Designing an antibody against a DUF4160 protein

A methionine on a loop, just after a pair of leucines, is the landmark of this site on a DUF4160 domain-containing protein from Bacteriovoracaceae. The binder is an antibody Fv, numbered sequentially along each chain. Everything said here about structures and binding is computed, not measured.

Target: MPKLYEYKGLVIFFYSNEHEPIHVHAQYGDTEGKIEIVLLMGQIVGLKYERVTGRKSLNRSKRLQFEKLVKVLADEIVQSWINYFVLHKKIITKKIDLKL

Starting design: VH: EVQLQESGPSLVKPSQTLSLTCSVTGDSSTINFWSWIRKFPGNKLEYMGYINNGGSTNYHPSLKSRISITRDTSKNQHYLQLSSVTTEDTATYYCANLTTYYWGEGTLVTVSA VL: DIVLTQSPATLSVTPGDSVSLSCRASQSVSFQLHWYQQKSHESPRLLIKYVLFRDSGIPSRFSGSGSGTDFTLSINSVETEDFGMYFCQQLRGSPVTFGGGTKLEIK

The predicted pose of the binder on its target:
């Protein structure tokens, strides 16, 4: 399970066996959520937050942090997705110190 | 279940404006790219354009001078207008969502005198 | 416009055969290529999104491969319900474009 980022107890990661492109997950304790990154015409055109079936949902504060992080980092996350799933490269975890 | 349905006239005269409606029922995503795509005789598919939830449009460059895509959010409908049609605009017209991949059943429009 | 060239134009096969359908792009579309099936008098049905990922409910006999400019849809052991048209679609460039299609027909 490659970890992409750590931020204030959130862990942002991919599942190595993910069936649905392009999804990134966040966990906080025993809670989890996921975001689909929607592409069109070479651009990121949207982010869809979704609950993970069978997992407790992120609380509202952590969901908002997750959505904000993905919005800021979306291009890098898409490149990490390609690197990991298409190019079979390792993911190097980054700690995020950005406030806000 | 999300469903898309095209409606409008099946016969249009040359030089007139082709007007079609796409009616959407069921759950809708917050991120939608409502598009029109047509299939010509001979099975060639052509993207025509979209309107998104924010009202922004994108049009195929070859149609840019003749096409308008609009929407009425209160009716959950979006519309195609294609002006100055010729017999070369004869096609089956589909509405489709480019990012959720739902398609309508299609409606054949014939342009003939 | 990014041109998608599909080959062959027609494949005539017997049920049980395995086939490969080609889609080639005039310039890179990276991984933003989808495959659709369209049977007579039906709307297009999404088979595979982003080159590799079967849509929900699509049988495992369908698979996709490729990247950049060269893409393949494979059907392992064709069934009678599989006959029809197959289109590739790219969403990397503007405008969105489709291939000319491959007709899969019974021999």
């Amino acid at each position: 399970m490659p970890k992409l980022y750590e931020y204030k107890g959130l862990v942002i990661f991919f599942y190595s066996n993910e069936h649905e492109p392009i999804h990134v997950h966040a966990q906080y304790g025993d809670t989890e959520g996921k975001i689909e990154i929607v592409l069109l015409m070479g651009q990121i055109v949207g982010l869809k937050y979704e609950r993970v079936t069978g997992r407790k949902s992120l609380n509202r504060s952590k969901r908002l942090q997750f959505e904000k992080l993905v919005k800021v980092l979306a291009d890098e996350i898409v490149q990490s997705w390609i690197n990991y799933f298409v190019l079979h490269k390792k993911i190097i975890t980054k700690k995020i110190d950005l406030k806000l | 279940e999300v469903q898309l349905q095209e409606s409008g006239p099946s016969l249009v005269k040359p030089s007139q404006t082709l007007s079609l409606t796409c009616s959407v029922t069921g759950d809708s995503s917050t991120i939608n790219f409502w598009s029109w795509i047509r299939k010509f005789p001979g099975n060639k598919l052509e993207y025509m354009g979209y309107i998104n939830n924010g009202g922004s449009t994108n049009y195929h460059p070859s149609l840019k001078s003749r096409i308008s895509i609009t929407r009425d959010t209160s009716k959950n409908q979006h519309y195609l207008q294609l002006s100055s049609v010729t017999t070369e605009d004869t096609a089956t017209y589909y509405c489709a969502n480019l990012t959720t991949y739902y398609w309508g059943e299609g409606t054949l429009v014939t342009v003939s005198a | 416009d990014i041109v998608l060239t599909q080959s062959p134009a027609t494949l005539s096969v017997t049920p049980g055969d395995s086939v490969s359908l080609s889609c080639r792009a005039s310039q890179s579309v990276s991984f933003q290529l989808h495959w659709y099936q369209q049977k007579s008098h039906e709307s297009p049905r999404l088979l595979i999104k982003y080159v590799l990922f079967r849509d929900s409910g699509i049988p495992s006999r369908f698979s996709g491969s490729g990247s950049g400019t060269d893409f393949t849809l494979s059907i392992n052991s064709v069934e009678t319900e599989d006959f029809g048209m197959y289109f590739c679609q790219q969403l990397r460039g503007s405008p969105v474009t489709f291939g000319g299609g491959t007709k899969l027909e019974i021999k």

That methionine is target M41. The starting design is our first reference, and each round makes its replacements on the reference, the best design so far.

1. Problem: Heavy-chain S29 grazes target K48, while heavy-chain I31 rests on V38, G46, L47 and K48. If we introduced S29V and I31L, should we expect the binder to improve? Solution: No, expect a decline. The valine finds no steady contact, and the leucine keeps only V38 and G46. Light-chain F31 gains target V78, but light-chain K49 loses its salt bridge to E20 and light-chain L91 its packing on L40, suggesting that the whole binder shifts.

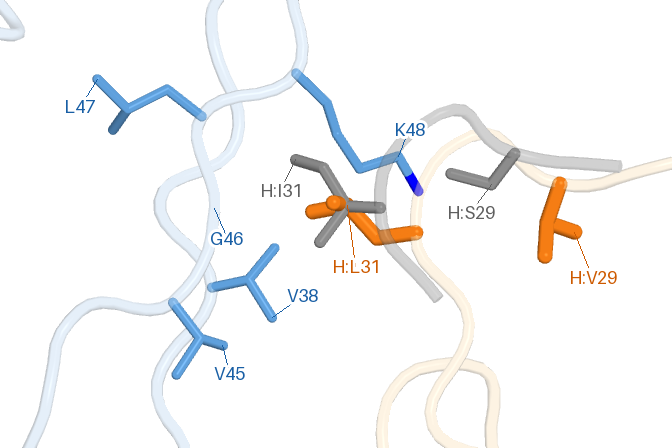
Heavy-chain I31L and S29V near target V38, G46 and K48, with old side chains gray, new ones orange and target residues blue. Throughout, dashed lines are the polar contacts of just the one model drawn; the discussion ignores those that don't recur across predictions.

2. Problem: Light-chain S94 lies against target M41, which light-chain V96 only brushes. If the binder carried S94P and V96S, would its binding get stronger? Solution: No, it is predicted to weaken sharply, and no reliable pose emerges. Proline may distort the CDR-L3 loop, or serine may leave the methionine's surroundings too polar.

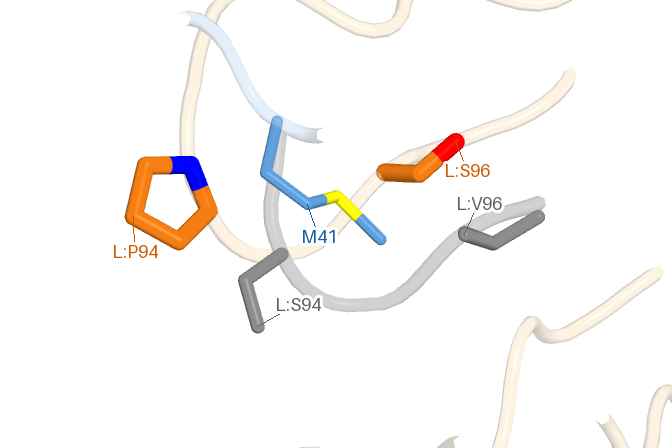
Light-chain V96S and S94P beside target M41.

3. Problem: Heavy-chain L98 contacts target L40, and light-chain S94 contacts M41. Do L98R and S94R strengthen the binder's hold? Solution: No, predicted binding gets much weaker, with no dependable placement. Long, charged arginines are plausibly poor partners for these greasy side chains.

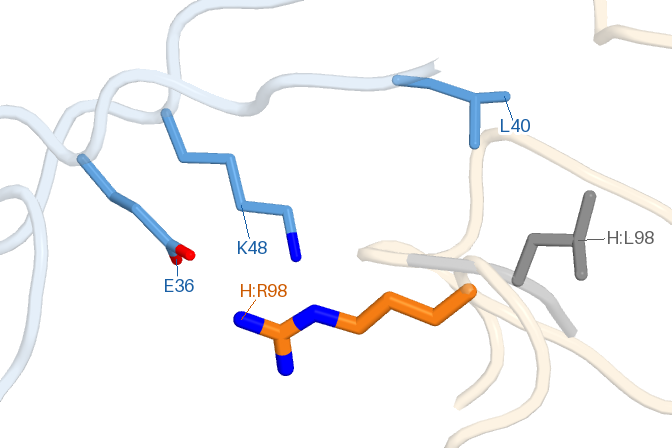
Heavy-chain L98R, laid onto the earlier design's pose, with target E36, L40 and K48.

4. Problem: Heavy-chain S29 grazes target K48, light-chain F31 sits on I22, L39 and I82, and light-chain Y50 meets P21. Do S29V, F31Y and Y50F leave binding unchanged? Solution: No, computed binding falls steeply, and the pose is uncertain. A hydroxyl pushed into the nonpolar patch at light-chain 31 could be costly, but the other replacements may matter as much.

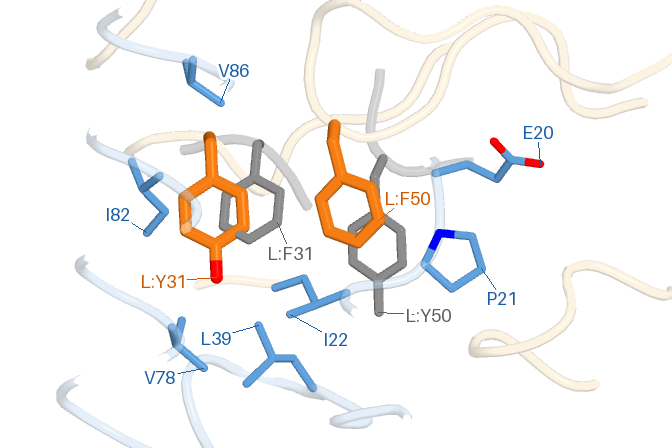
Light-chain F31Y and Y50F near target P21, I22, L39 and I82.

5. Problem: Light-chain Q32 leans on target L39, and light-chain V51 has no steady partner. If we introduced Q32E and V51I, should we expect improvement? Solution: Yes, improvement is expected, and this becomes the reference. The glutamate hydrogen-bonds to the backbone of target G42, the isoleucine just reaches V86, and light-chain Y50 gains W81. A carboxylate is a good acceptor for a backbone NH, which may explain the gain, though neither replacement is tested alone.

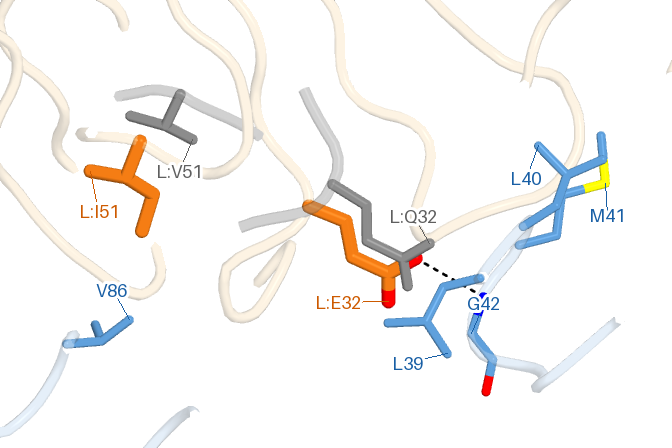
Light-chain Q32E and V51I with target L39, G42 and V86.

6. Problem: Heavy-chain I31 now covers target V38 and G46, while heavy-chain N58 meets M41 and L98 meets L40. If the binder carried I31F, N58S and L98F, would binding get stronger? Solution: No, it is predicted to be far weaker, with no trustworthy pose. The rings may crowd the target's strands, while the short serine may withdraw support from M41.

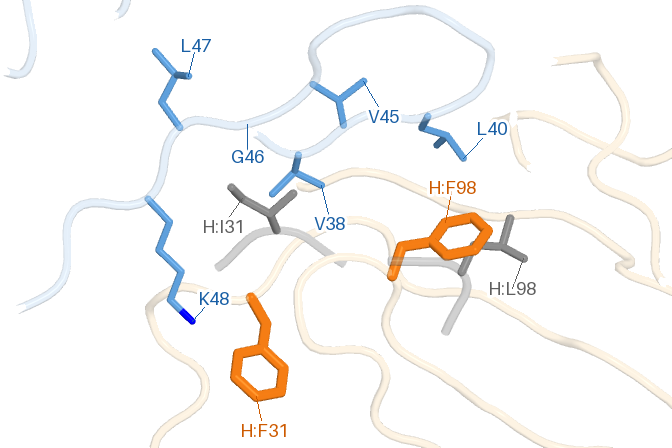
Heavy-chain I31F and L98F near target V38, L40 and G46.

7. Problem: Light-chain F31 spans target I22, L39, V78, W81 and I82, light-chain E32 bonds to G42, and light-chain Y50 touches P21 and W81. Do F31I, E32N and Y50M strengthen the hold? Solution: No, modelled binding gets much weaker. The isoleucine gives up L39 and V78, and the methionine trades W81 for I22. The asparagine merely skims L39, probably being too short and lacking the charge to keep the backbone bond.

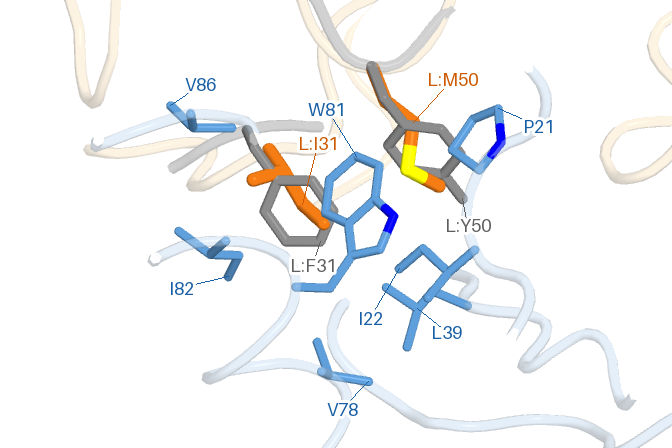
Light-chain F31I and Y50M among target P21, I22, L39 and W81.

8. Problem: Heavy-chain Y50 covers target L40 and M41, while light-chain L91 touches L40 and bonds backbone to backbone with M41. Do heavy-chain Y50L and light-chain L91R leave binding unchanged? Solution: No, predicted binding goes down. The arginine keeps the old contacts, but the new leucine hardly reaches either partner. Light-chain V96 gains M41, yet heavy-chain I31 loses V38 and G46, and heavy-chain L98 loses L40. Removing the broad ring may unseat the heavy chain.

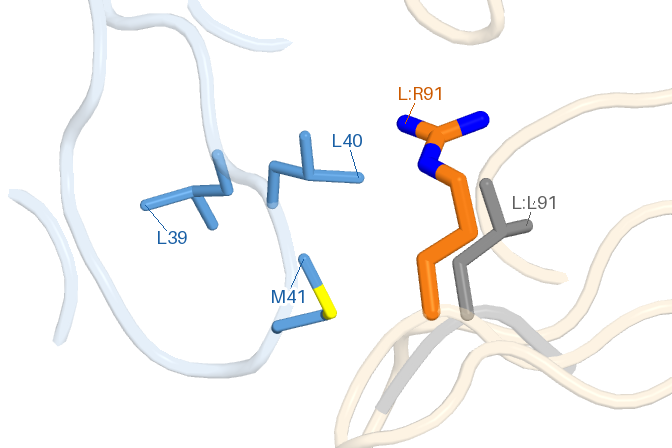
Light-chain L91R beside target L39, L40 and M41.

9. Problem: Heavy-chain T30 has no steady contact, light-chain F31 fills the patch around target L39 and I82, and light-chain R92 lies on G42. If we introduced T30P, F31P and R92F, should we expect improvement? Solution: Yes, improvement is expected, and all three carry forward as the reference. Heavy-chain P30 reaches target K48, light-chain P31 keeps L39, W81 and I82, and light-chain F92 covers G42 and bonds to its backbone. Light-chain E32 adds packing on L40 and hydrogen bonds to the L40 and M41 backbone. Perhaps the compact proline next door lets it settle closer.

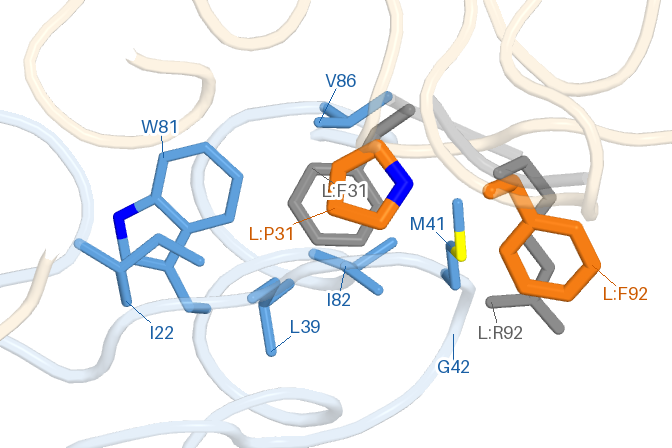
Light-chain F31P and R92F with target L39, G42, W81 and I82.

10. Problem: Light-chain P31 rests on target L39, W81 and I82, and light-chain F92 packs and bonds at G42. If the binder carried P31F and F92M, would binding get stronger? Solution: No, it is predicted to weaken instead. The restored ring regains I22 and V78, the methionine keeps the G42 contacts, and heavy-chain I31 adds L47. However, light-chain E32 loses its packing on L39 and L40 and its bond to L40. Seating the glutamate may matter more than filling the patch, although F92M could share the blame.

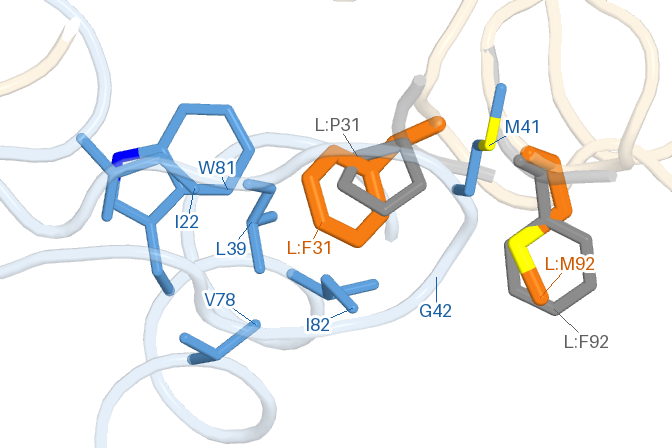
Light-chain P31F and F92M near target I22, L39, G42 and V78.

11. Problem: Light-chain P31 touches target L39, W81 and I82, while light-chain L91 holds L40 and the M41 backbone. Do P31L and L91E strengthen the hold? Solution: No, computed binding gets far weaker, and no convincing pose remains. A negative charge against target L40 and close to light-chain E32 may be unfavorable, as may losing proline's rigidity.

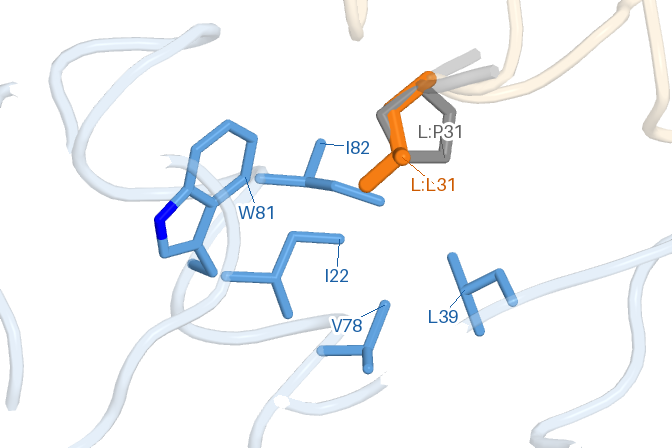
Light-chain P31L with target L39, W81 and I82.

12. Problem: Light-chain E32 lies along target L39 and L40 and bonds to the backbone from L40 to G42. Light-chain F53 contacts H19, P21, W81 and F85. Do E32I and F53N leave binding unchanged? Solution: No, predicted binding drops heavily. The isoleucine keeps only L39, the asparagine only P21, and light-chain P31 loses L39 and W81. The chemistry seems backward, with a hydrocarbon facing backbone donors and an amide facing rings.

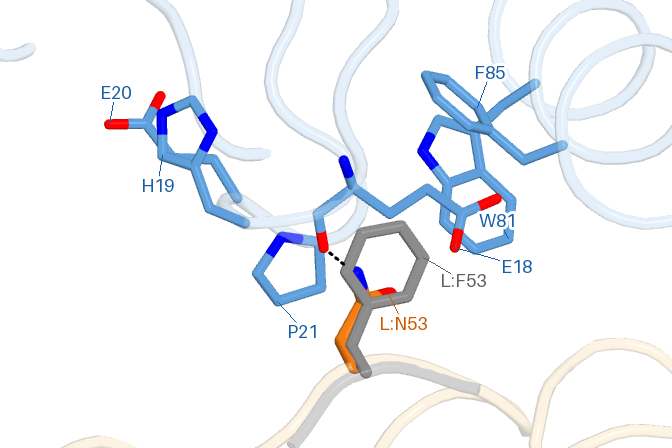
Light-chain F53N near target H19, P21, W81 and F85.

13. Problem: Heavy-chain I31 sits on target V38 and G46, and light-chain S94 and V96 flank M41, the valine only lightly. If we introduced I31T, S94I and V96W, should we expect improvement? Solution: No, expect a large decline. The threonine loses V38, the isoleucine keeps M41, and the tryptophan reaches L40 and M41. Heavy-chain F33 gains M41 and light-chain Y50 bonds to the L39 backbone, but heavy-chain Y50 and L98 lose L40, and heavy-chain N58 loses M41. The bulky tryptophan may displace established partners.

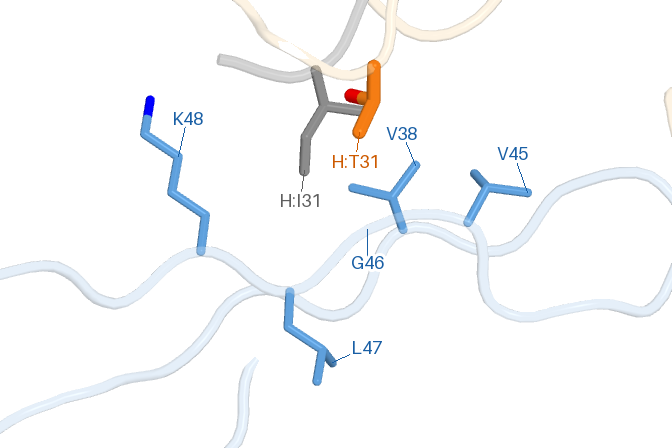
Heavy-chain I31T beside target V38 and G46.

14. Problem: Light-chain E32 bonds to the backbone of target L40, M41 and G42, and light-chain R54 brushes H19. If the binder carried E32R and R54K, would binding get stronger? Solution: No, it is predicted to weaken greatly, leaving no credible pose. R54K is conservative and peripheral, so suspicion falls on E32R, whose side chain donates hydrogen bonds where an acceptor seems needed.

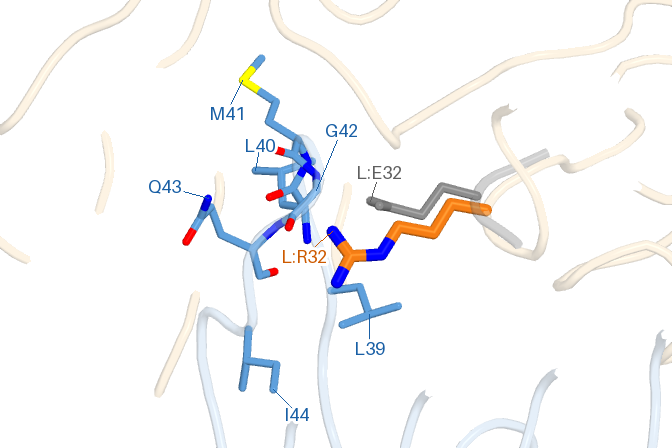
Light-chain E32R, laid onto the earlier design's pose, with target L39, L40, M41 and G42.

15. Problem: Heavy-chain I31 touches target V38 and G46, heavy-chain T99 touches V38, and light-chain F53 spans H19, P21, W81 and F85. Do I31F, T99I and F53L strengthen the hold? Solution: No, modelled binding gets much weaker. The phenylalanine trades V38 for L47 and K48, the isoleucine stays on V38, and the leucine retains only W81. Light-chain L52 gains V86 as light-chain Y50 loses L39. Leucine probably lacks the flat face needed to bridge the target's rings.

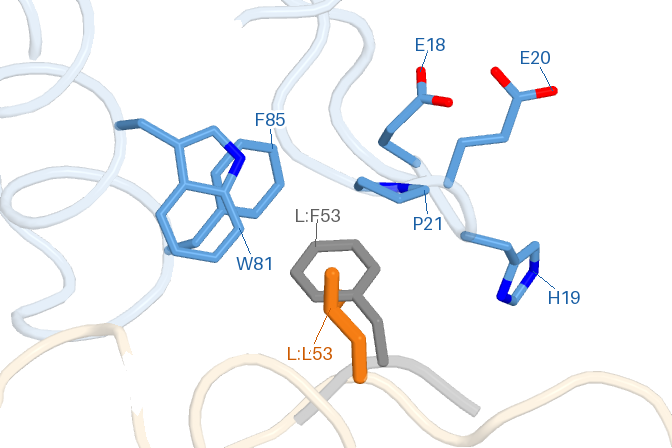
Light-chain F53L near target H19, P21, W81 and F85.

16. Problem: Light-chain F53 nestles among target H19, P21, W81 and F85, and light-chain S94 meets M41. Do F53Y and S94T leave binding unchanged? Solution: No, predicted binding goes down. The tyrosine exchanges F85 for E20, the threonine scarcely reaches M41, and heavy-chain P30 loses K48. Even small additions may disturb the fit at these positions.

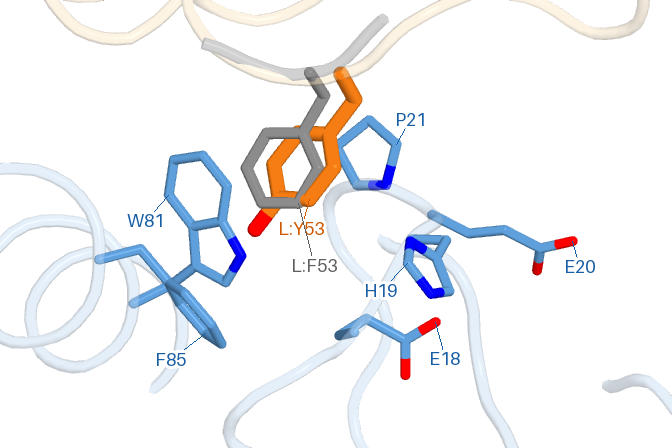
Light-chain F53Y with target H19, E20, P21, W81 and F85.

17. Problem: Heavy-chain I31 contacts target V38 and G46, heavy-chain N58 contacts M41, and light-chain F92 covers and bonds to G42. If we introduced I31L, N58L and F92I, should we expect improvement? Solution: No, expect a steep decline. Both leucines keep the old partners, but the isoleucine only grazes M41 and G42, without the backbone bond. Heavy-chain P30 loses K48, heavy-chain Y50 loses M41, and light-chain E32 loses its bond to L40. Branching near the backbone at light-chain 92 may push the target loop away.

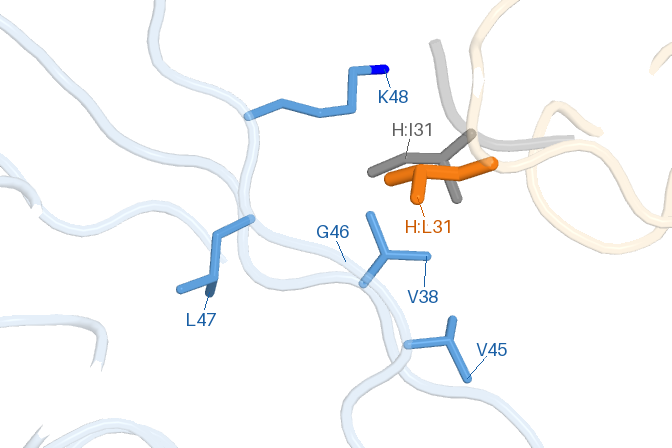
Heavy-chain I31L beside target V38 and G46.

18. Problem: Light-chain E32 bonds to the target backbone from L40 to G42, light-chain F53 touches H19, P21, W81 and F85, and light-chain S94 meets M41. If the binder carried E32I, F53Y and S94Y, would binding get stronger? Solution: No, it is predicted to be far weaker. The isoleucine keeps only L39, Y53 again swaps F85 for E20, and Y94 stays on M41. The fall exceeds that of round 16, which also has F53Y, so the lost glutamate bonds are a likely cause, though S94Y may contribute.

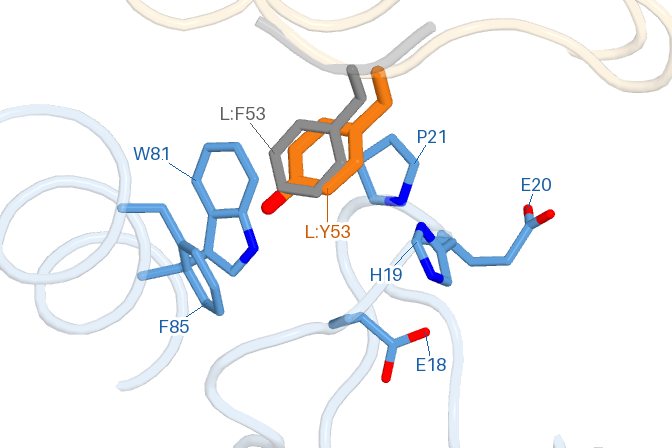
Light-chain F53Y near target H19, E20, P21, W81 and F85.

The best design comes from round 9 and carries heavy-chain T30P with light-chain F31P, Q32E, V51I and R92F. It is predicted to bind far better than the start, with a confidently modelled interface.

Final design: VH: EVQLQESGPSLVKPSQTLSLTCSVTGDSSPINFWSWIRKFPGNKLEYMGYINNGGSTNYHPSLKSRISITRDTSKNQHYLQLSSVTTEDTATYYCANLTTYYWGEGTLVTVSA VL: DIVLTQSPATLSVTPGDSVSLSCRASQSVSPELHWYQQKSHESPRLLIKYILFRDSGIPSRFSGSGSGTDFTLSINSVETEDFGMYFCQQLFGSPVTFGGGTKLEIK

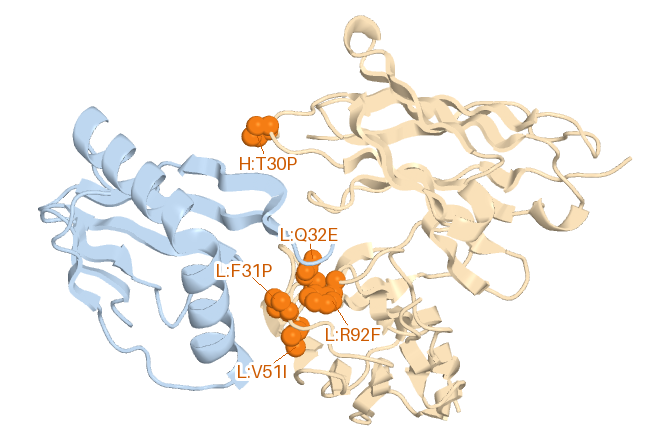
The whole final complex, with the target pale blue, the binder pale orange and side chains that differ from the start as orange spheres.

So what does this target want? The predictions favor a glutamate at light-chain 32 to accept hydrogen bonds from the L40 to G42 backbone, with a compact proline at light-chain 31 beside it. Light-chain L91 and F92 add their own backbone bonds to the same stretch. Target L40 and M41 appear to prefer uncharged cover, supplied by heavy-chain F33, Y47, Y50, N58 and L98 and a small light-chain S94.

On one flank, the predictions favor aromatic light-chain Y50 and F53 against target P21 and W81, with light-chain K49 pairing with E20 and light-chain I51 reaching V86. On the other, they favor heavy-chain I31 on V38 and G46, with heavy-chain P30 against K48.

They argue against giving up the glutamate or light-chain F53, and against adding charge or bulk around target L40 and M41. Since every round combines replacements, each preference for a single position remains an inference.